The target was a phage tail protein from Halomonas.

Target sequence: MKTSSLRYMLLGGPLMSVALLAVPYAQASCSPDSYLGSVCSTAAPYCPVDTMEAAGQQLAISEYSALYSLLGTQYGGNGTTVFSLPDMRGRSPVGAGQGPGLTNVPRGSKRGSESVTLTTPQLPSHSHALRAVDGDGSIKARSGALLANPIGELRGQEIKATGYVPGSSSSSRVTLSIESVGETGNHQPVSTLPPQTSLRYCITVNGVYPPKP

Starting binder sequence: SNMNKALNFLAYLIILLGDKLGLEKGYEYTFEEFYKKLMKVAPEKYKDKVRKIYEKFKDDPKFNEQLKAIIHHFQ

Computed backbone of the complex, before any changes:
């Protein structure tokens, strides 16, 4: 068989393949054929028909009883006339339950914060060195002065003194006033937000009732 | 769709009636069996709507499959 005849025969498959591939296309996220209670995301400015934005809104149980049977009041509501959808605005989803070595996350719980104000026990152990100059003092205490070797004067004569002991001394230690070392920091909150891009979350409120295993 | 609205209404009646409906655990109800149970205890104001739903959907295989899943959830 020559290559020209083979080309005609090989193309027969493409025509049949094209016809068979006239079947369905990738479906958009947030499809109306999804299970009730399915959550999806979209970059579009609205949720499609049969879905609603997952924005914590209350729904009448009488109007959405099938969805209510799945959600209950885990996301809010009184359980008699109304129930609530999840509120995904400003939240990341997290798997419910307890993974090994992790905290349990009950379904419908809200947790985390956009910022934290650190407390003293949350700082790493640290210290600040107190430094002095090995030289004779010449001024009274003032802003920006350094500790130095103590010097006195008596009748025009300089009197040198020793105001230190070796670090190996066995003498008792006392703590000076807390005012001796100034504070820094002012309890500014620290953001806990990562870099993020917002999408709209939609929940299927009319759709296929998911079969229970 | 009209099917989803009908399924939602039947789910509402299951919730409303609760133990009065008496769904047996582990029993797979047909739509006809469920319909008969429902008509015995449903409020009179809903019976015409239930009858219309039954007549419209009793032979719809998609409706019957989804109703079975709903009933199973409440068992």
């Amino acid at each position: 068989m020559k290559t020209s005849s083979l080309r005609y025969m090989l193309l027969g498959g493409p025509l049949m393949s094209v016809a068979l591939l006239a079947v369905p296309y990738a479906q958009a996220s947030c499809s109306p054929d999804s299970y009730l209670g399915s959550v999806c995301s979209t970059a579009a400015p609205y949720c499609p028909v049969d879905t609603m934005e997952a924005a914590g809104q209350q729904l009448a149980i009488s109007e959405y009883s099938a969805l209510y049977s799945l959600l209950g009041t885990q996301y809010g509501g009184n359980g008699t006339t109304v129930f609530s959808l999840p509120d995904m605005r400003g939240r990341s989803p997290v798997g419910a339950g307890q993974g090994p070595g992790l905290t349990n996350v009950p379904r419908g719980s809200k947790r985390g914060s956009e910022s934290v104000t650190l407390t003293t026990p949350q700082l790493p152990s640290h210290s600040h060195a107190l430094r002095a100059v090995d030289g004779d003092g010449s001024i009274k205490a003032r802003s920006g002065a350094l500790l130095a070797n103590p010097i006195g004067e008596l009748r025009g004569q300089e009197i040198k003194a020793t105001g230190y002991v070796p670090g190996s001394s066995s003498s008792s230690r006392v703590t000076l006033s807390i005012e001796s070392v100034g504070e820094t920091g002012n309890h500014q909150p620290v953001s806990t937000l990562p870099p993020q891009t917002s999408l709209r979350y939609c929940i299927t409120v009319n759709g296929v009732y998911p079969p229970k295993p | 769709s009209n099917m989803n609205k009908a399924l939602n209404f039947l789910a509402y009646l299951i919730i409303l009636l609760g133990d009065k409906l008496g769904l047996e655990k582990g029993y797979e109800y047909t739509f006809e069996e469920f319909y008969k149970k429902l008509m015995k205890v449903a409020p009179e104001k809903y019976k015409d709507k239930v009858r219309k739903i039954y007549e419209k959907f009793k032979d719809d295989p998609k409706f019957n499959e989804q109703l079975k899943a709903i009933i199973h959830h409440f068992q």

Every structure and every change in binding described here was predicted by computation, and none was confirmed by measurement.

Trial 1 was the mutation Y12V, in the binder's first helix, where Tyr12 rested against the target's Ser62. Predicted binding fell sharply relative to the incumbent, our best design so far, which at this point was the starting one. The variant could not be placed on the target with confidence. Valine probably lacked the ring's reach, and its branching next to the backbone also suits a helix poorly.

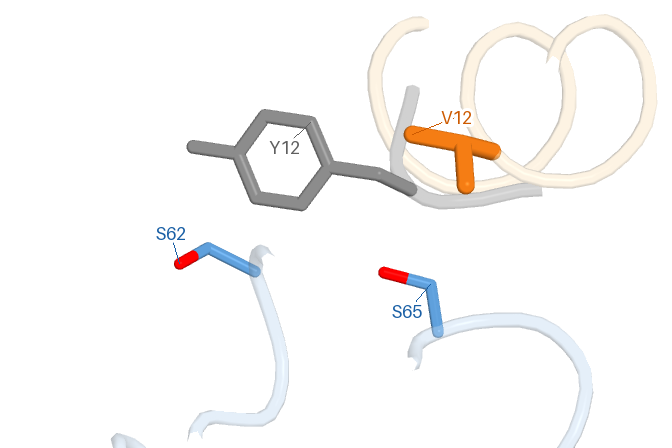
Y12V beside the target's Ser62 and Ser65, with the old side chain in gray, the new one in orange and target residues in blue. These views use one predicted model apiece and draw its polar contacts as dashes; the text counts only contacts that most of the models share.

Trial 2 tried A11L next door, where the binder's Ala11 sat against the target's Ser65 and Ala66. Once leucine was introduced, the predicted interaction weakened greatly. No reliable binding arrangement emerged. An alanine in direct contact suggests a close approach, which may have left no room for leucine.

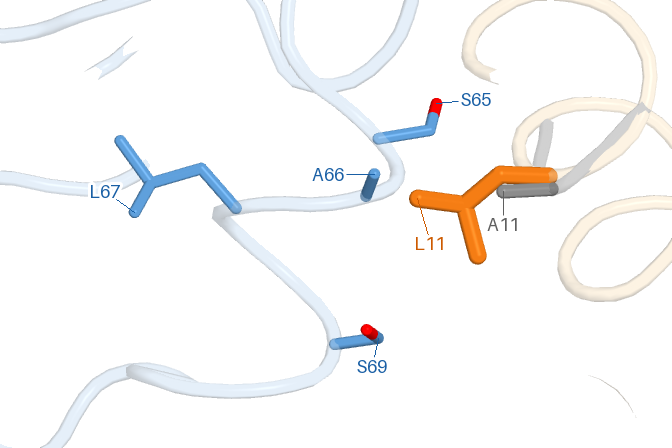
A11L laid onto the earlier design's pose, with the target's Ser65, Ala66, Leu67 and Ser69.

Trial 3 took us to the binder's fourth helix with H73Y. His73 hydrogen-bonded to the backbone of the target's Ser69 and lay against both Ser69 and Tyr209. With this mutation, the binder was expected to bind far worse. Its position on the target became uncertain. Tyrosine is longer and has no ring nitrogens, so it probably could not make that hydrogen bond in the same space.

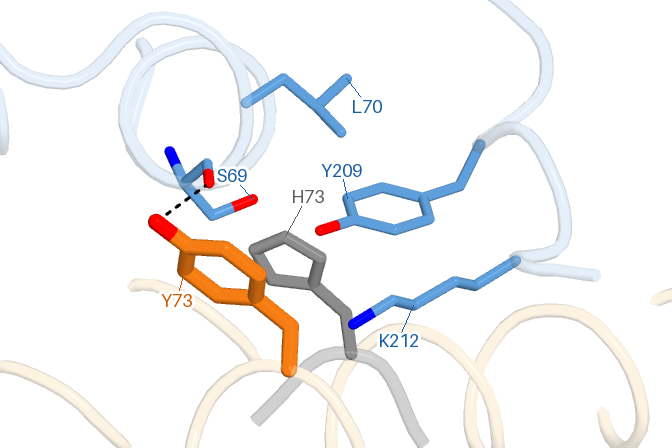
H73Y with the target's Ser69, Leu70, Tyr209 and Lys212.

Trial 4 was F74Y, at a binder phenylalanine that also leaned on the target's Ser69. The modelled interaction was severely undermined by the mutation. Again there was no trustworthy placement to inspect. The only addition was a hydroxyl, which may have been crowded or left without a partner. The starting design remained the incumbent.

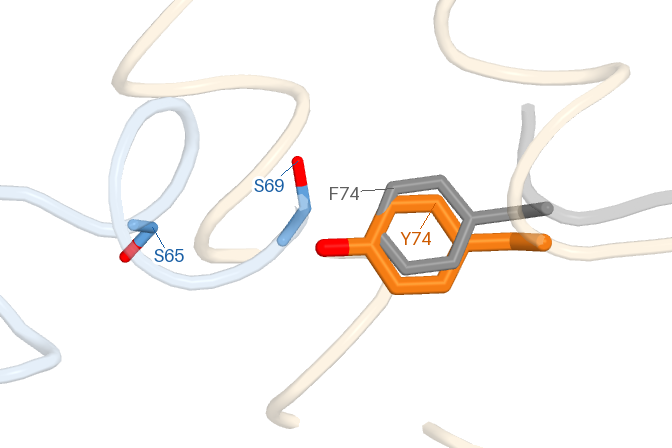
F74Y with the target's Ser65 and Ser69.

In trial 5, N4D changed a residue near the start of the first helix, where Asn4 only grazed the target's loop residues Asn206 and Gly207. Carrying N4D, the predicted complex appeared more stable than the incumbent, so the mutation was kept. Asp4 settled against Asn206, and the backbone of the binder's His73 gained a hydrogen bond to the target's Lys212. Those gains may have outweighed the cost of putting a negative charge near the target's Asp50. Aspartate also tends to stabilize the beginning of a helix.

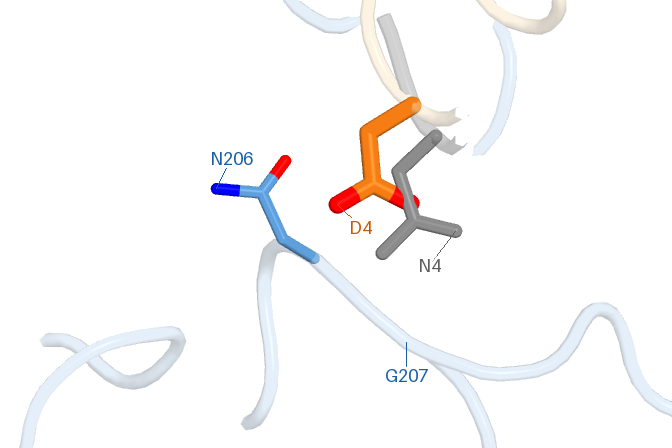
N4D with the target's Asn206 and Gly207.

Trial 6 reversed that charge with D4R, replacing the aspartate that touched the target's Asn206 and lay near Asp50. Versus the incumbent, this variant was predicted to be the weaker binder. Yet Arg4 formed salt bridges with the target's Asp33 and Asp50, hydrogen-bonded to the backbones of Pro32 and Asn206, and lay against Asn206 and Gly207. These contacts did not explain the loss. Perhaps pinning down a flexible side chain and stripping water from the charges cost more than the pairing returned.

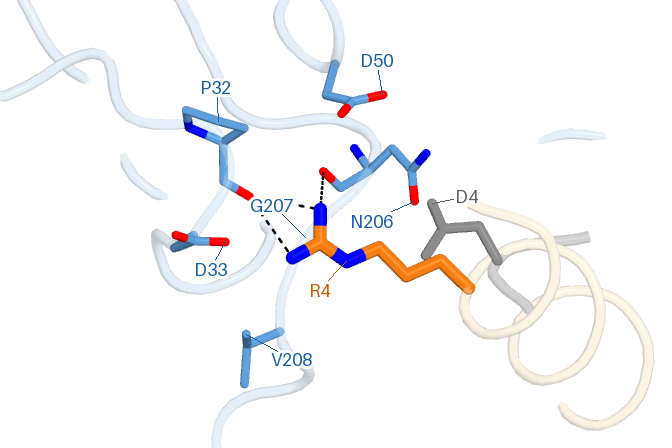
D4R with the target's Pro32, Asp33, Asp50, Asn206 and Gly207.

Trial 7 combined D4Y and F9R in the first helix. Asp4 was still against the target's Asn206 and near Asp50, while Phe9 had no lasting contact with the target. Predicted binding improved after the pair, and both mutations passed into the new incumbent. Tyr4 covered Asn206 and Gly207 and hydrogen-bonded to Asp33, while Arg9 stayed clear of the target. Elsewhere, the binder's Ala69 lost touch with the target's Pro211, and the bond from the His73 backbone to Lys212 disappeared. A neutral ring could plausibly cover the loop without repelling Asp50, but this trial could not divide the credit between the mutations.

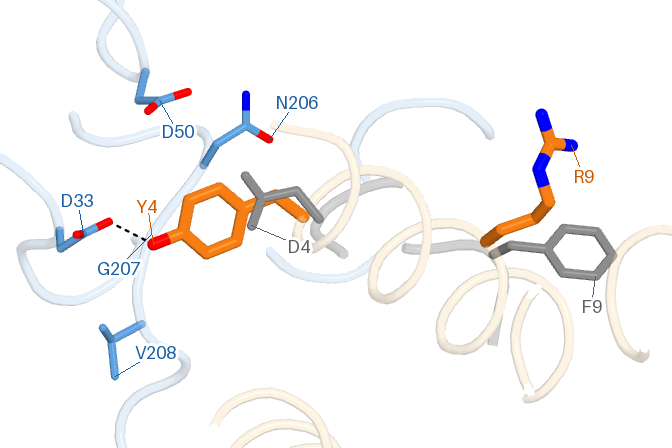
The D4Y, F9R variant with the target's Asp33, Asp50, Asn206 and Gly207.

Trial 8 paired Y4I with H72E. Tyr4 had been contacting the target's Asp33, Asn206 and Gly207, and His72, in the fourth helix, lay against the target's Lys212. Once both were introduced, the computed interaction became much weaker. No dependable complex was obtained. Glutamate near a lysine looks attractive on paper, but losing either ring could have done the damage, and we could not tell which mutation was responsible.

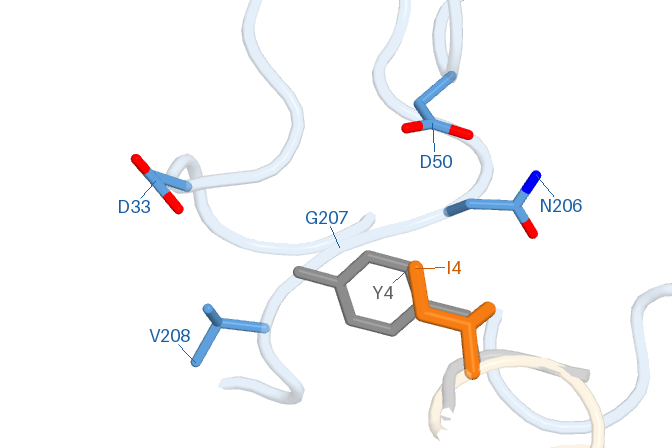
Y4I with the target's Asp33, Asp50, Asn206, Gly207 and Val208.

Trial 9 was I15T, further along the first helix, where Ile15 touched the target's Ser65. With threonine there, the binder was expected to bind far worse. Thr15 kept no consistent contact with the target. The smaller, more polar side chain probably fell short of the surface that isoleucine had covered.

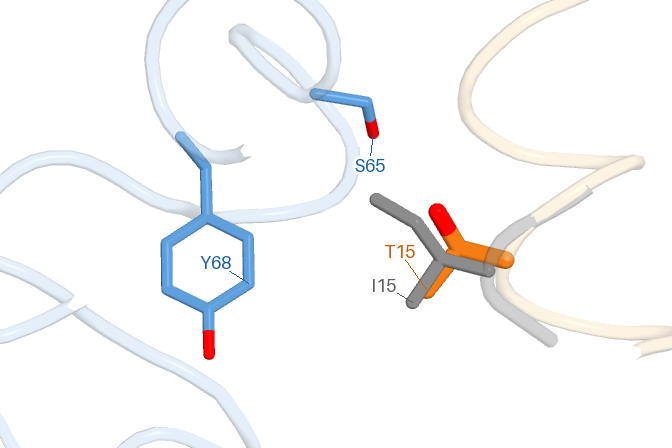
I15T with the target's Ser65 and Tyr68.

Trial 10 returned to the binder's Phe74, still against the target's Ser69, with F74V. The mutation undermined the predicted interaction. Val74 only brushed Ser69. Taken with the tyrosine result, this suggested a site that needed the reach of a phenyl ring but could not accommodate a hydroxyl at its tip.

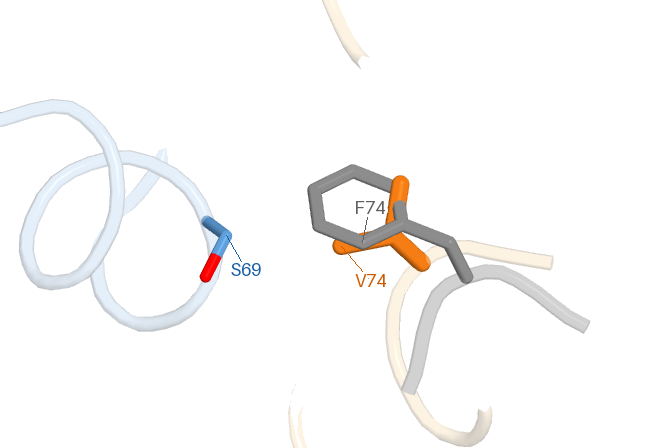
F74V with the target's Ser69.

Trial 11, Y4N, restored the original asparagine while keeping Arg9. The outgoing Tyr4 hydrogen-bonded to the target's Asp33 and covered Asn206 and Gly207. Carrying Y4N, the modelled complex appeared less stable than the incumbent. Asn4 retained only Asn206, although the binder's Ala69 regained the target's Pro211. So tyrosine had an advantage of its own over asparagine, probably from its broader surface, its hydroxyl or both.

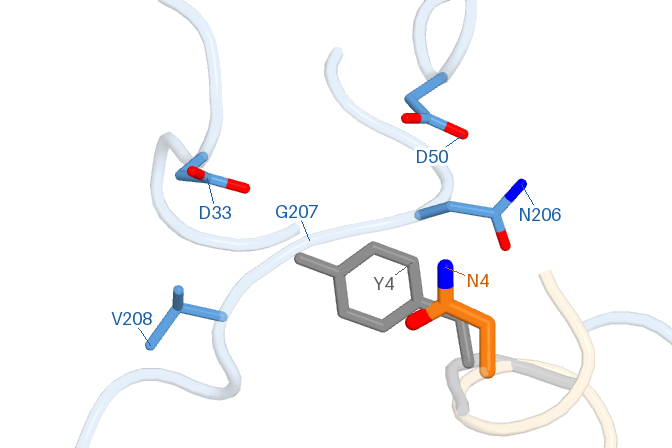
Y4N with the target's Asp33, Asp50, Asn206 and Gly207.

Trial 12 was A11T, at a binder alanine that by now touched only the target's Ser65. Versus the incumbent, the variant was predicted to be the stronger binder, and it took over. Thr11 met both Ser65 and Ala66. The backbones of the binder's Asn8 and Tyr12 gained hydrogen bonds to Ser65, and Tyr12 now rested against that serine too. Threonine seemed to add just enough bulk to seat the helix, where leucine had probably added too much.

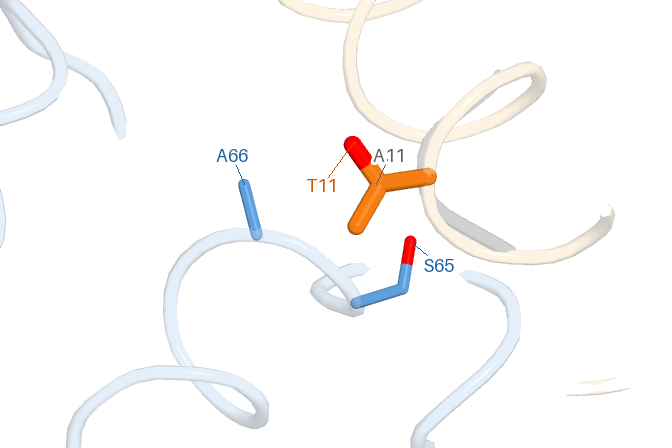
A11T with the target's Ser65 and Ala66.

Trial 13 shortened a side chain in the fourth helix with Q66N. The binder's Gln66 lay against the target's Val208 and hydrogen-bonded to the backbone of Tyr209. Predicted binding after Q66N was essentially unchanged, and the incumbent kept its glutamine. Asn66 preserved the hydrogen bond but gave up Val208, suggesting that the amide mattered more than the extra length.

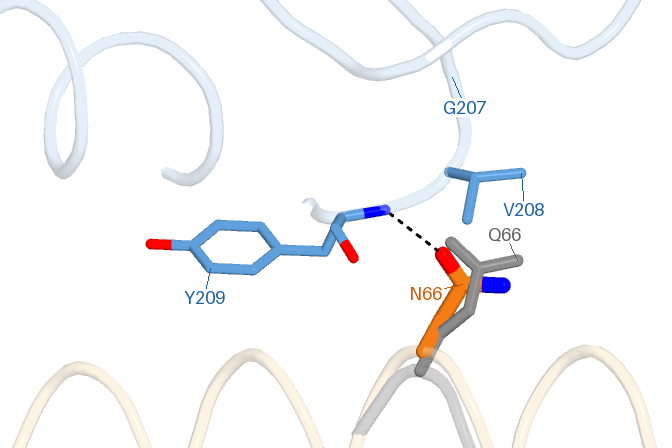
Q66N with the target's Gly207, Val208 and Tyr209.

Trial 14 was I15Q. In this incumbent, Ile15 touched both Ser65 and Tyr68 of the target. Once glutamine was introduced, the computed interaction weakened. Gln15 still reached Tyr68 and made a hydrogen bond to the backbone of Ser65, but no longer packed against that residue. Both polar replacements had now lost ground, so a hydrophobic fit seemed more valuable here than a hydrogen bond.

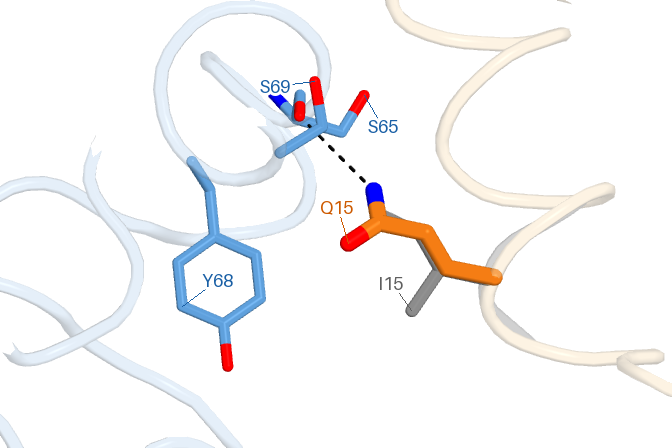
I15Q with the target's Ser65, Tyr68 and Ser69.

Trial 15 removed a hydroxyl with Y4F. The binder's Tyr4 now lay over the target's Asn206 and Gly207 without its earlier bond to Asp33. With phenylalanine, the binder was expected to bind about equally well, and tyrosine stayed. Phe4 covered the same loop residues, which pointed to the ring as the useful part.

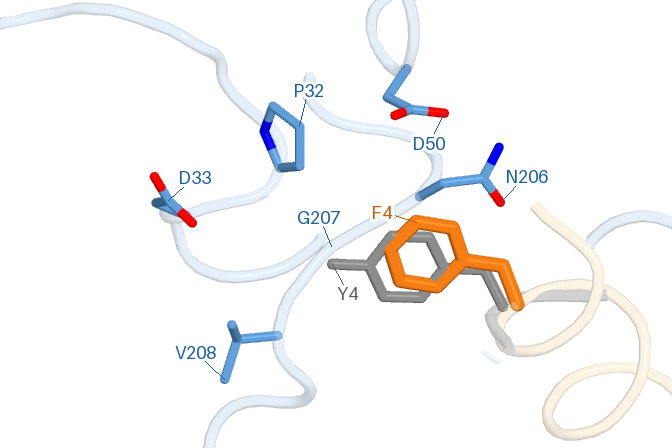
Y4F with the target's Asp33, Asp50, Asn206 and Gly207.

Trial 16 was Y12S. The binder's Tyr12 now spanned the target's Ile61, Ser62 and Ser65, with its backbone hydrogen-bonded to Ser65. The mutation undermined the modelled interaction. Ser12 scarcely reached Ser65, and the backbone of the binder's Asn8 also lost its bond to that residue. As with valine, a small side chain apparently could not replace the ring, which may have steadied its neighbours as well.

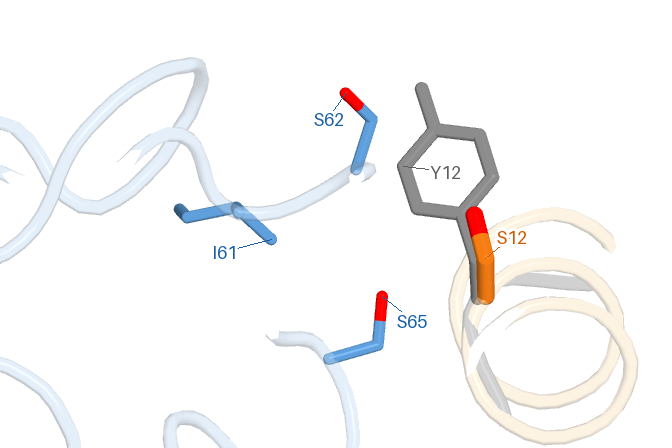
Y12S with the target's Ile61, Ser62 and Ser65.

The best design overall was therefore the one from trial 12, differing from the start by N4Y, F9R and A11T. It was predicted to bind far better than the starting design, and its interface was modelled with confidence.

Final binder sequence: SNMYKALNRLTYLIILLGDKLGLEKGYEYTFEEFYKKLMKVAPEKYKDKVRKIYEKFKDDPKFNEQLKAIIHHFQ

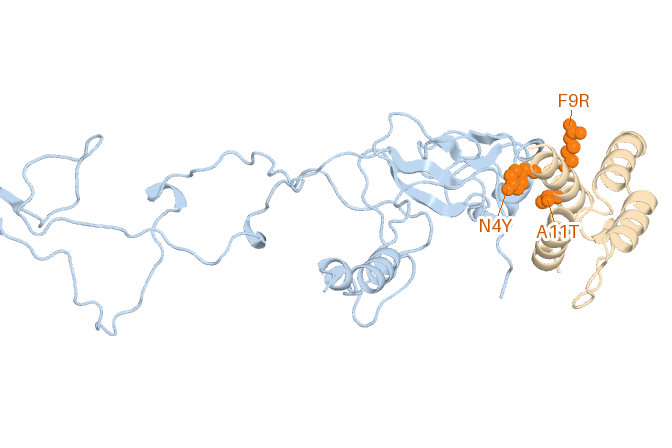
The whole final complex, with the target in pale blue, the binder in pale orange and the side chains that differ from the start as orange spheres.

So what did this target want? The predictions favored a binder whose first and fourth helices fitted closely against the target's helical residues from Ile61 to Ser69 and its loop from Asn206 to Lys212.

On the first helix, they favored an aromatic ring at position 4 over the target's Asn206 and Gly207, with tyrosine and phenylalanine about equal. Around the target's Ser65, they favored compact threonine at 11, a large tyrosine at 12 and hydrophobic isoleucine at 15. The binder's Asn8 hydrogen-bonded to the target backbone there but was never varied, and Arg9 was never tested alone.

On the fourth helix, the predictions accepted either amide at position 66 for bonding to the backbone of the target's Tyr209. They favored keeping histidine at 73 and phenylalanine at 74, both against the target's Ser69. The binder's Ala69 and Ile70 lay against Tyr209, and His72 against Lys212, but their individual worth was not established.

The predictions argued against leucine at 11, small residues at 12, polar residues at 15, tyrosine at 73, and either tyrosine or valine at 74. They also disfavored arginine at 4, despite its salt bridges. On this surface, they generally favored a side chain of the right size and shape over one that offered extra polar bonds.